User: What is the target, and where does the binder sit?

The target's sequence: MAILTADTPVGFELPPIARRFDVSMFAAGGMKTIHNDDEAARAEGLEGAVAVGPQVASLIFRLMSMCFGEGWIVGGRNAITFRRPVGVNDYCIARGVVRTKEPEGDGKLRLECEVWVETEKGEKAIVGTCSGLVDA

The starting nanobody: QVQLVESGGGLVQAGGSLRLSCAASGSISSIVVMGWYRQAPGKERELVAAIFGGGDDTYYADSVKGRFTISRDNAKNTVYLQMNSLKPEDTAVYYCAAKGLYSPDPYWGQGTQVTVSS

Co-folded model of the target and the binder:
């Protein structure tokens, strides 16, 4: 099930996951918010409606779950930073690279990945690291 | 702080159906994934199904694909696992779990027993 194993080399590029966050995902019962209305977002100084941060971050969590399986839920760690807002209807791509492999004890290795979310224009909306456990 | 409460477990005959519920409360705005795990006696805990973000992305273990469905009611902050065509091999304690942006550890419920008799 999980893509990463003890044999995965440092430098392995994770399979990317792409997603578009359309405005219907951020409905608020008819309320206008920075996540569903361009005018409301511009009143707060944004260029237009923006996706909800945890929903954008879910793309990285999806990537980690695919890569580590239960080694993400049980032992996964994240240290990510939101660099810029993601516009509603922007196309986002989660990417990552395995950077380190270290013993964790109890027959486990911890693989640490550099991870990021980029827009189709190449701007990085989220950057940071995530790690999870695999069997040694 | 997040609390997860499971319900809906029980005894059912093979071929039957059961629906598990997991209600989340507390600091839930930072939760990014919720899911169901199961553990049979003497076996390791295994992922059954997960639901990401606002409920638009799902994952299933191969052993339950086509039989189990995970869904979410965002208004109630509740995740469901509809289990159809149950087999004795599905007998386990089923745990709800959630993982968020700001906690290094997942949140776990107390578990609910599902027993499938032949």
């Amino acid at each position: 099930m999980a893509i990463l194993t003890a044999d995965t080399p440092v430098g392995f590029e994770l399979p990317p996951i792409a997603r578009r966050f359309d405005v219907s995902m951020f409905a608020a019962g008819g309320m206008k918010t920075i996540h569903n209305d361009d005018e409301a977002a511009r009143a707060e100084g944004l260029e237009g409606a923006v996706a909800v941060g945890p929903q954008v971050a879910s793309l990285i969590f999806r990537l980690m779950s695919m890569c580590f399986g239960e080694g993400w839920i049980v032992g996964g760690r994240n240290a990510i930073t939101f660099r810029r807002p993601v516009g509603v209807n922007d196309y986002c791509i989660a990417r990552g690279v395995v950077r380190t492999k270290e013993p964790e004890g109890d027959g486990k290795l911890r693989l640490e990945c550099e991870v990021w979310v980029e827009t189709e224009k190449g701007e990085k909306a989220i950057v940071g690291t995530c790690s999870g456990l695999v069997d040694a | 702080q997040v609390q997860l409460v499971e319900s809906g477990g029980g005894l059912v005959q093979a071929g039957g159906s059961l629906r598990l519920s997991c209600a989340a409360s507390g600091s839930i705005s930072s939760i990014v994934v919720m899911g169901w795990y199961r553990q049979a006696p003497g076996k390791e805990r295994e992922l059954v199904a997960a639901i990401f973000g606002g409920g638009d992305d799902t994952y299933y273990a191969d052993s339950v694909k086509g039989r189990f469905t995970i869904s979410r009611d965002n208004a109630k902050n509740t995740v469901y696992l509809q289990m159809n065509s149950l087999k004795p091999e599905d007998t386990a304690v089923y745990y709800c779990a959630a993982k968020g942006l700001y906690s290094p550890d997942p949140y776990w419920g107390q578990g609910t027993q599902v027993t499938v008799s032949s």

Model: It is a MaoC-like domain-containing protein from a Rhodospirillaceae bacterium. The site spans helical residues, including F61, R62 and I73, and strand residues, including R19, I80 and F82. Numbering runs sequentially along each chain, without an antibody scheme. All structures and binding effects here are computed, not measured. The starting nanobody is our first reference.

User: What does F52->R/D56->S do in CDR2?

Model: It is strongly disfavored by the calculation, with no reliable pose. F52 lies against target F61, R62 and S65, while D56 forms a salt bridge with target R19. Losing either the ring or the acid could be responsible.

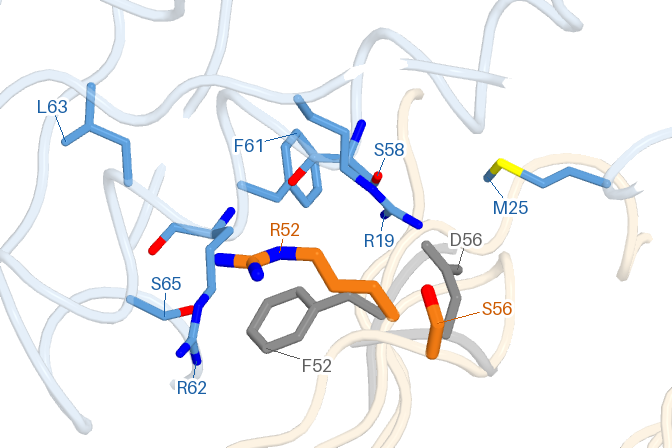
F52->R/D56->S overlaid on the reference pose near target R19, F61 and R62, with old side chains gray, new ones orange and target residues blue. Only one of the repeated predictions is pictured each time, with dashes for its possible hydrogen bonds; the text counts only contacts that most of the models share.

User: And D57->L/G100->R/P106->G, across CDR2 and CDR3?

Model: This variant is predicted to bind more tightly and becomes the reference. Position 57 trades a salt bridge with target R62 for packing against target R19, S58, L59 and R62. Unlike proline, G106 has a backbone NH, and it forms a backbone hydrogen bond with target I73. R100 finds no lasting partner. The pose also shifts, so no single change can take the credit.

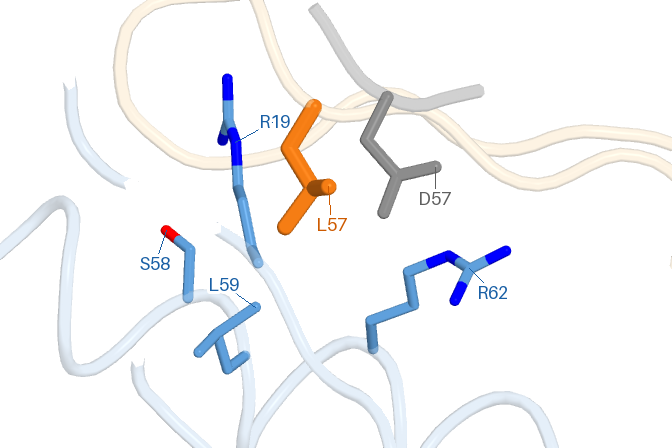
D57->L beside target R19, S58, L59 and R62.

User: What about T58->I in CDR2?

Model: It is predicted to bind more weakly, and its placement is uncertain. T58 hydrogen-bonds to target R62 through its backbone, which isoleucine could also do, so the contacts don't explain the loss.

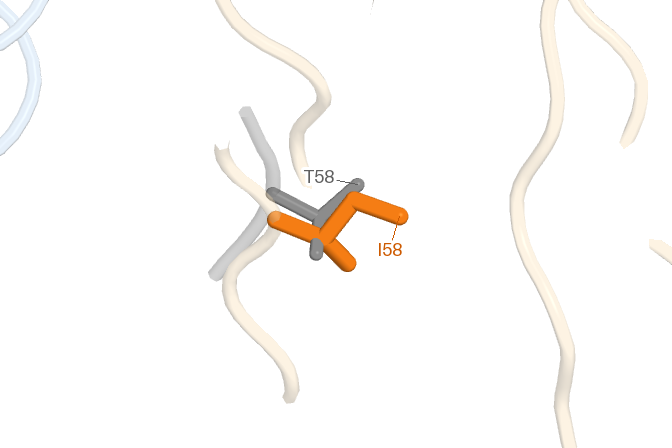
T58->I, with no target residue close enough to draw.

User: Suppose the charge is reversed with D56->K.

Model: The calculation disfavors it. Lysine keeps the backbone hydrogen bond to target R19 and touches target M25, but the salt bridge disappears. An acid probably suits the neighboring arginine better than another positive charge.

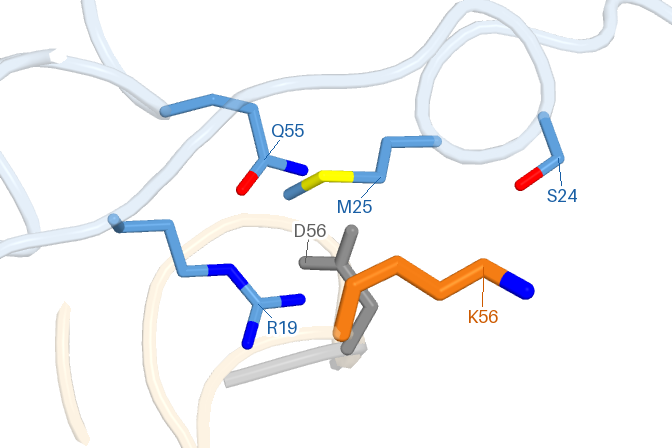
D56->K near target R19 and M25.

User: How does V33->A in CDR1 fare?

Model: It is favored, and we carry it forward. Valine only grazes target S65, W72 and I73, whereas alanine sits against target F61. Binder V32 and K99 regain contacts with target S58 and F61 respectively, suggesting that the surrounding loops settle differently.

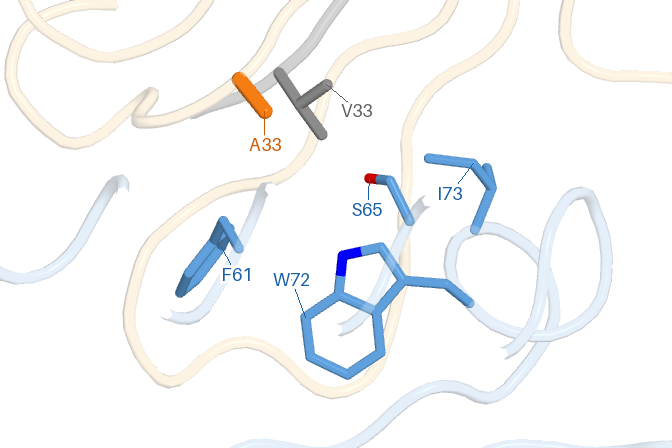
V33->A among target F61, S65, W72 and I73.

User: What happens with F52->W/D56->Y/R100->S?

Model: Predicted binding is much weaker, and no dependable pose emerges. Tryptophan may crowd the space F52 fills beside target F61 and R62, and tyrosine cannot form a salt bridge with target R19. R100 has little contact to lose, but the effects are not separated.

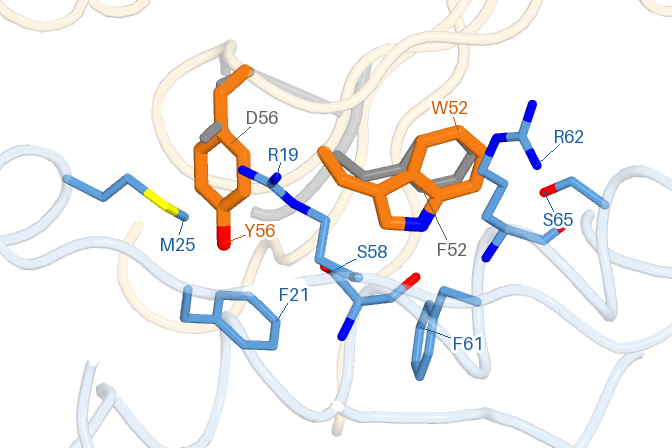
F52->W/D56->Y overlaid on the reference pose near target R19, F61 and R62.

User: And T58->V/Y59->K/L101->V?

Model: This is heavily disfavored, with no trustworthy placement. Besides altering T58, it replaces CDR2's Y59, which rests on target R62 and M66, with a positive charge. It also shortens CDR3's L101, which fills a hydrophobic patch of target F61, I80 and F82. Any of the three could matter.

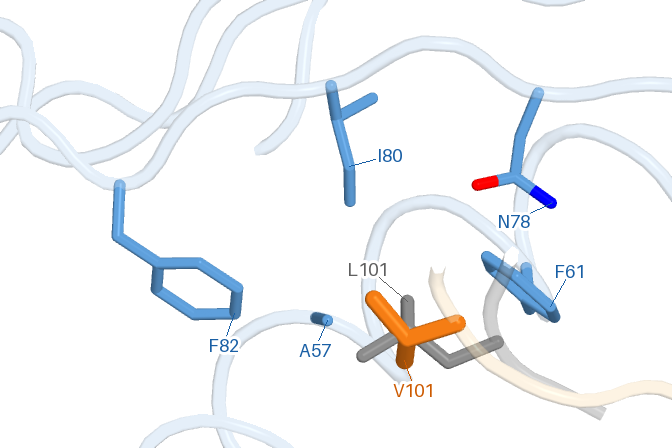
L101->V facing target F61, I80 and F82.

User: What does G106->S do in CDR3?

Model: It is predicted to bind far more weakly, leaving the pose unresolved. G106 bonds backbone to backbone with target I73. That close approach may leave no room for a side chain, or require a conformation that glycine adopts most easily.

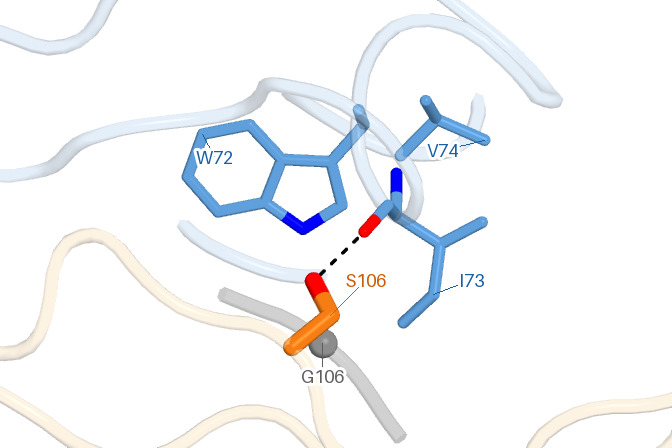
G106->S beside target W72, I73 and V74.

User: How about L57->D/R100->L/S103->D?

Model: The calculation disfavors this variant. D57 makes salt bridges with target R19 and R62, but loses leucine's contact with target L59, and binder T58 loses its hydrogen bond. Positions 100 and 103 stay peripheral. Salt bridges may not repay the lost packing and the cost of stripping water from an acid, though position 57 is not isolated.

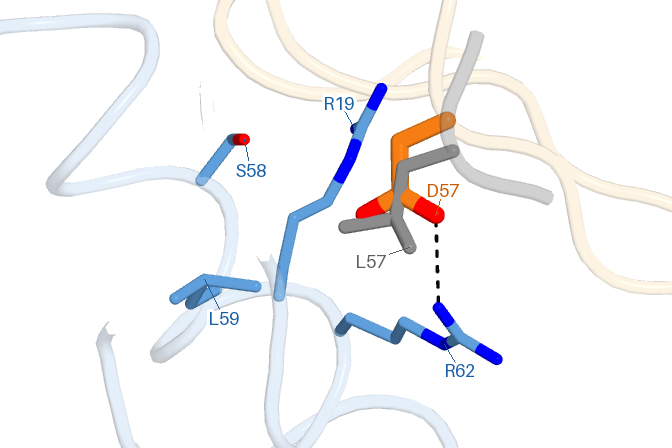
L57->D among target R19, S58, L59 and R62.

User: And S103->D/D105->T, both in CDR3?

Model: The pair is predicted to bind more tightly, giving a new reference. Both positions only skim the target before and after, 103 near target G76 and N78, and 105 near target I73. Binder Y102 gains a hydrogen bond to the backbone of target I80, while W108 leaves target V74. The benefit may be indirect, through loop shape.

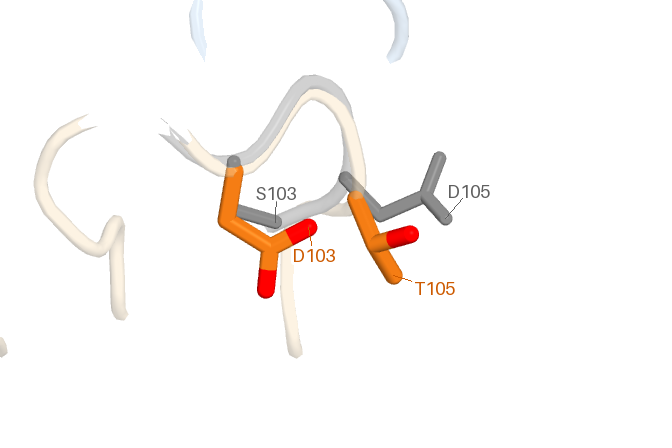
S103->D/D105->T, with no target residue near enough to show.

User: What about G106->H?

Model: It is sharply disfavored and yields no credible pose. As with serine, adding a side chain plausibly disrupts the backbone pairing with target I73.

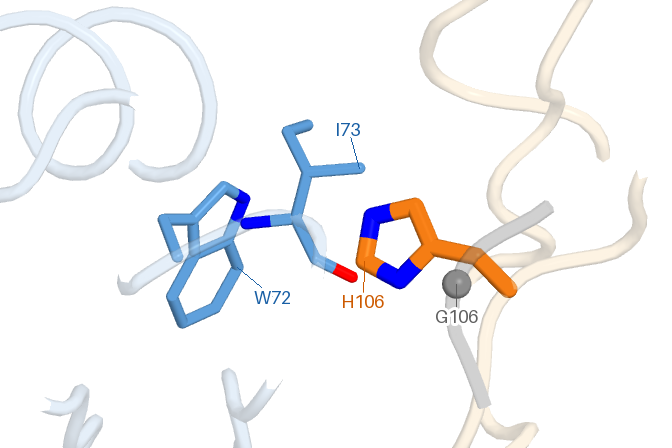
G106->H next to target W72 and I73.

User: What comes of F52->R/G54->R/P104->V?

Model: The variant is predicted to bind much more weakly and cannot be placed reliably. F52's ring is lost, and two arginines enter CDR2 near target R62, where they may be repelled. G54 and CDR3's P104 make only glancing contacts, but their changes could also distort the loops.

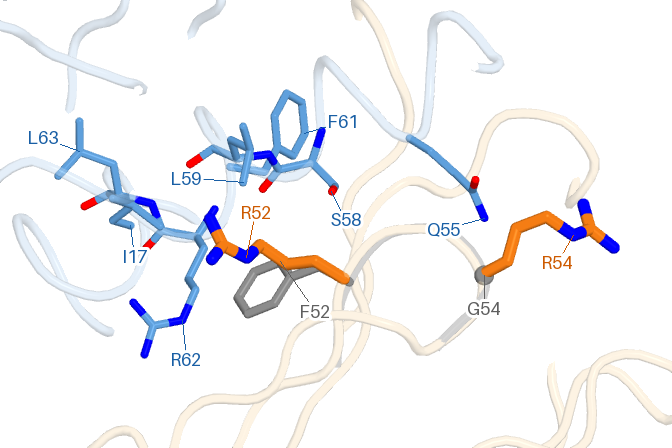
F52->R/G54->R overlaid on the reference pose near target Q55, F61 and R62.

User: And T58->S/K99->R/P104->Y?

Model: It is strongly disfavored, although many contacts survive. Binder S58 keeps its backbone bond to target R62, R99 in CDR3 still bonds to the backbones of target W72 and G76, and Y104 adds contact with target R77. However, R99 no longer packs against target G76, L57 leaves target L59, and Y102 loses its bond to target I80. These losses don't clearly explain so large a drop.

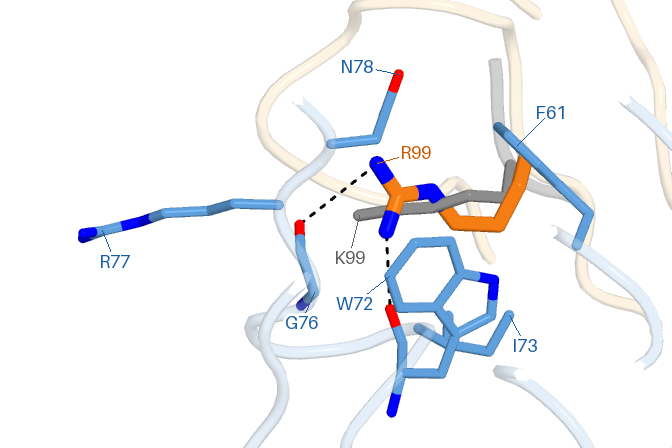
K99->R among target F61, W72, I73 and G76.

User: What does V32->Y do in CDR1?

Model: Predicted binding becomes far weaker, with no convincing pose. Valine nestles against target S58 and F61, where a tyrosine ring is probably too bulky.

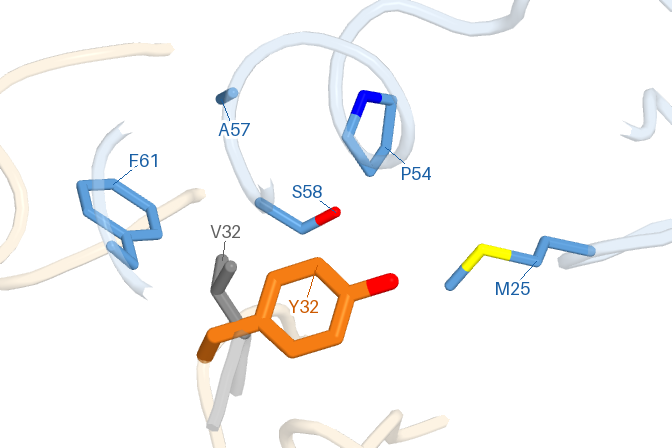
V32->Y near target P54, S58 and F61.

User: How does R100->A compare?

Model: Predicted binding is essentially unchanged, and the reference keeps R100. Both residues merely brush target F61 and N78, so the arginine side chain appears to contribute little.

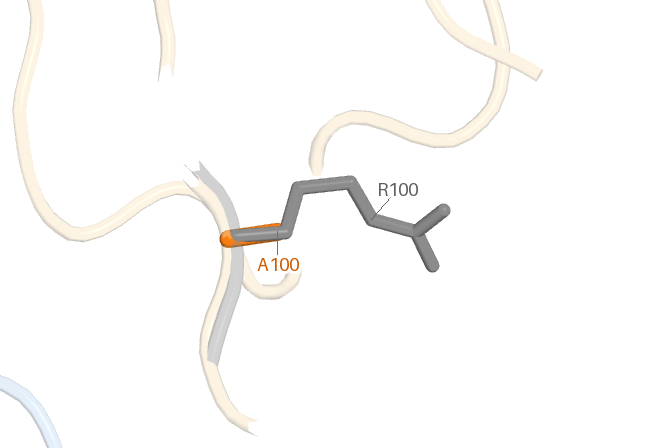
R100->A, with no target residue within drawing range.

User: And G54->S in CDR2?

Model: The calculation rates it about level, so G54 stays. Serine turns a faint contact with target Q55 into hydrogen bonds. These may simply replace bonds to water, bringing little net gain.

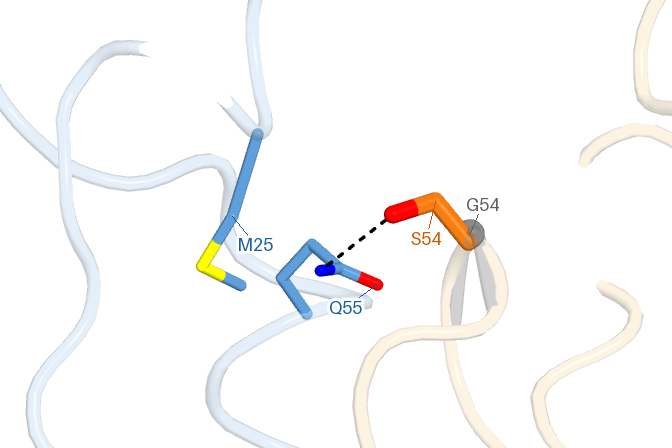
G54->S near target M25 and Q55.

User: What about A33->L?

Model: It is predicted to bind more tightly and is kept. Position 33 exchanges contact with target F61 for hydrophobic packing on target I73. Binder K99 adds a hydrogen bond to that isoleucine's backbone, F52 reaches target S58 and W108 returns to target V74, though Y37 loses target G69. Alanine beats valine earlier, so size alone is no explanation; fit probably matters more.

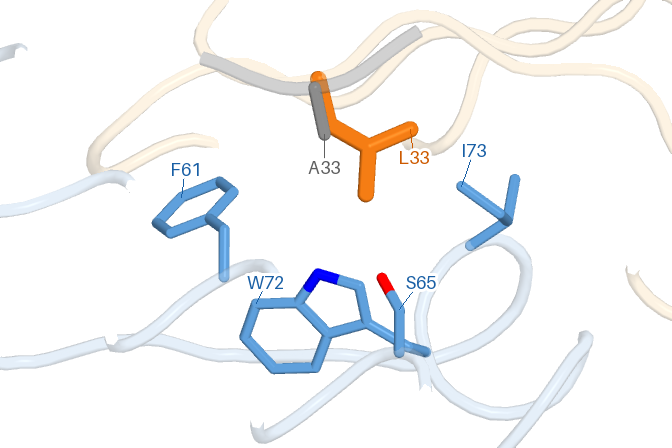
A33->L among target F61, S65, W72 and I73.

User: Which design is best overall?

Model: This last reference, which carries V33->L/D57->L/G100->R/S103->D/D105->T/P106->G. It is predicted to bind far more tightly than the start, with a confidently modelled interface.

Its sequence: QVQLVESGGGLVQAGGSLRLSCAASGSISSIVLMGWYRQAPGKERELVAAIFGGGDLTYYADSVKGRFTISRDNAKNTVYLQMNSLKPEDTAVYYCAAKRLYDPTGYWGQGTQVTVSS

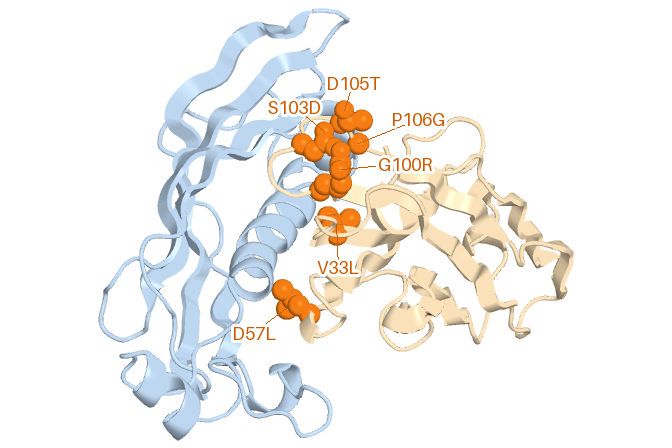
The final complex, with the target pale blue, the binder pale orange and side chains that differ from the start as orange spheres.

User: What does this target want from a binder?

Model: The predictions favor well-fitted hydrophobic side chains around target F61 and I73: compact V32, leucines at 33 and 101, and aromatic F52. Along the target helix carrying R62, they favor keeping L57, T58 and Y59. The evidence for 52, 57, 59 and 101 comes only from combined changes.

The favored polar contacts are an acid at 56 facing target R19, K99 bonding to the target backbone at W72, I73 and G76, and glycine at 106 pairing with target I73. Framework Y37, R45 and W108 add contacts around target E70, but are untested.

The predictions argue against a bulky ring at 32, a positive charge at 56, isoleucine at 58 and replacing G106. Positions 54 and 100 tolerate the small substitutes tried alone, and extra hydrogen bonds or salt bridges do not by themselves ensure tighter predicted binding.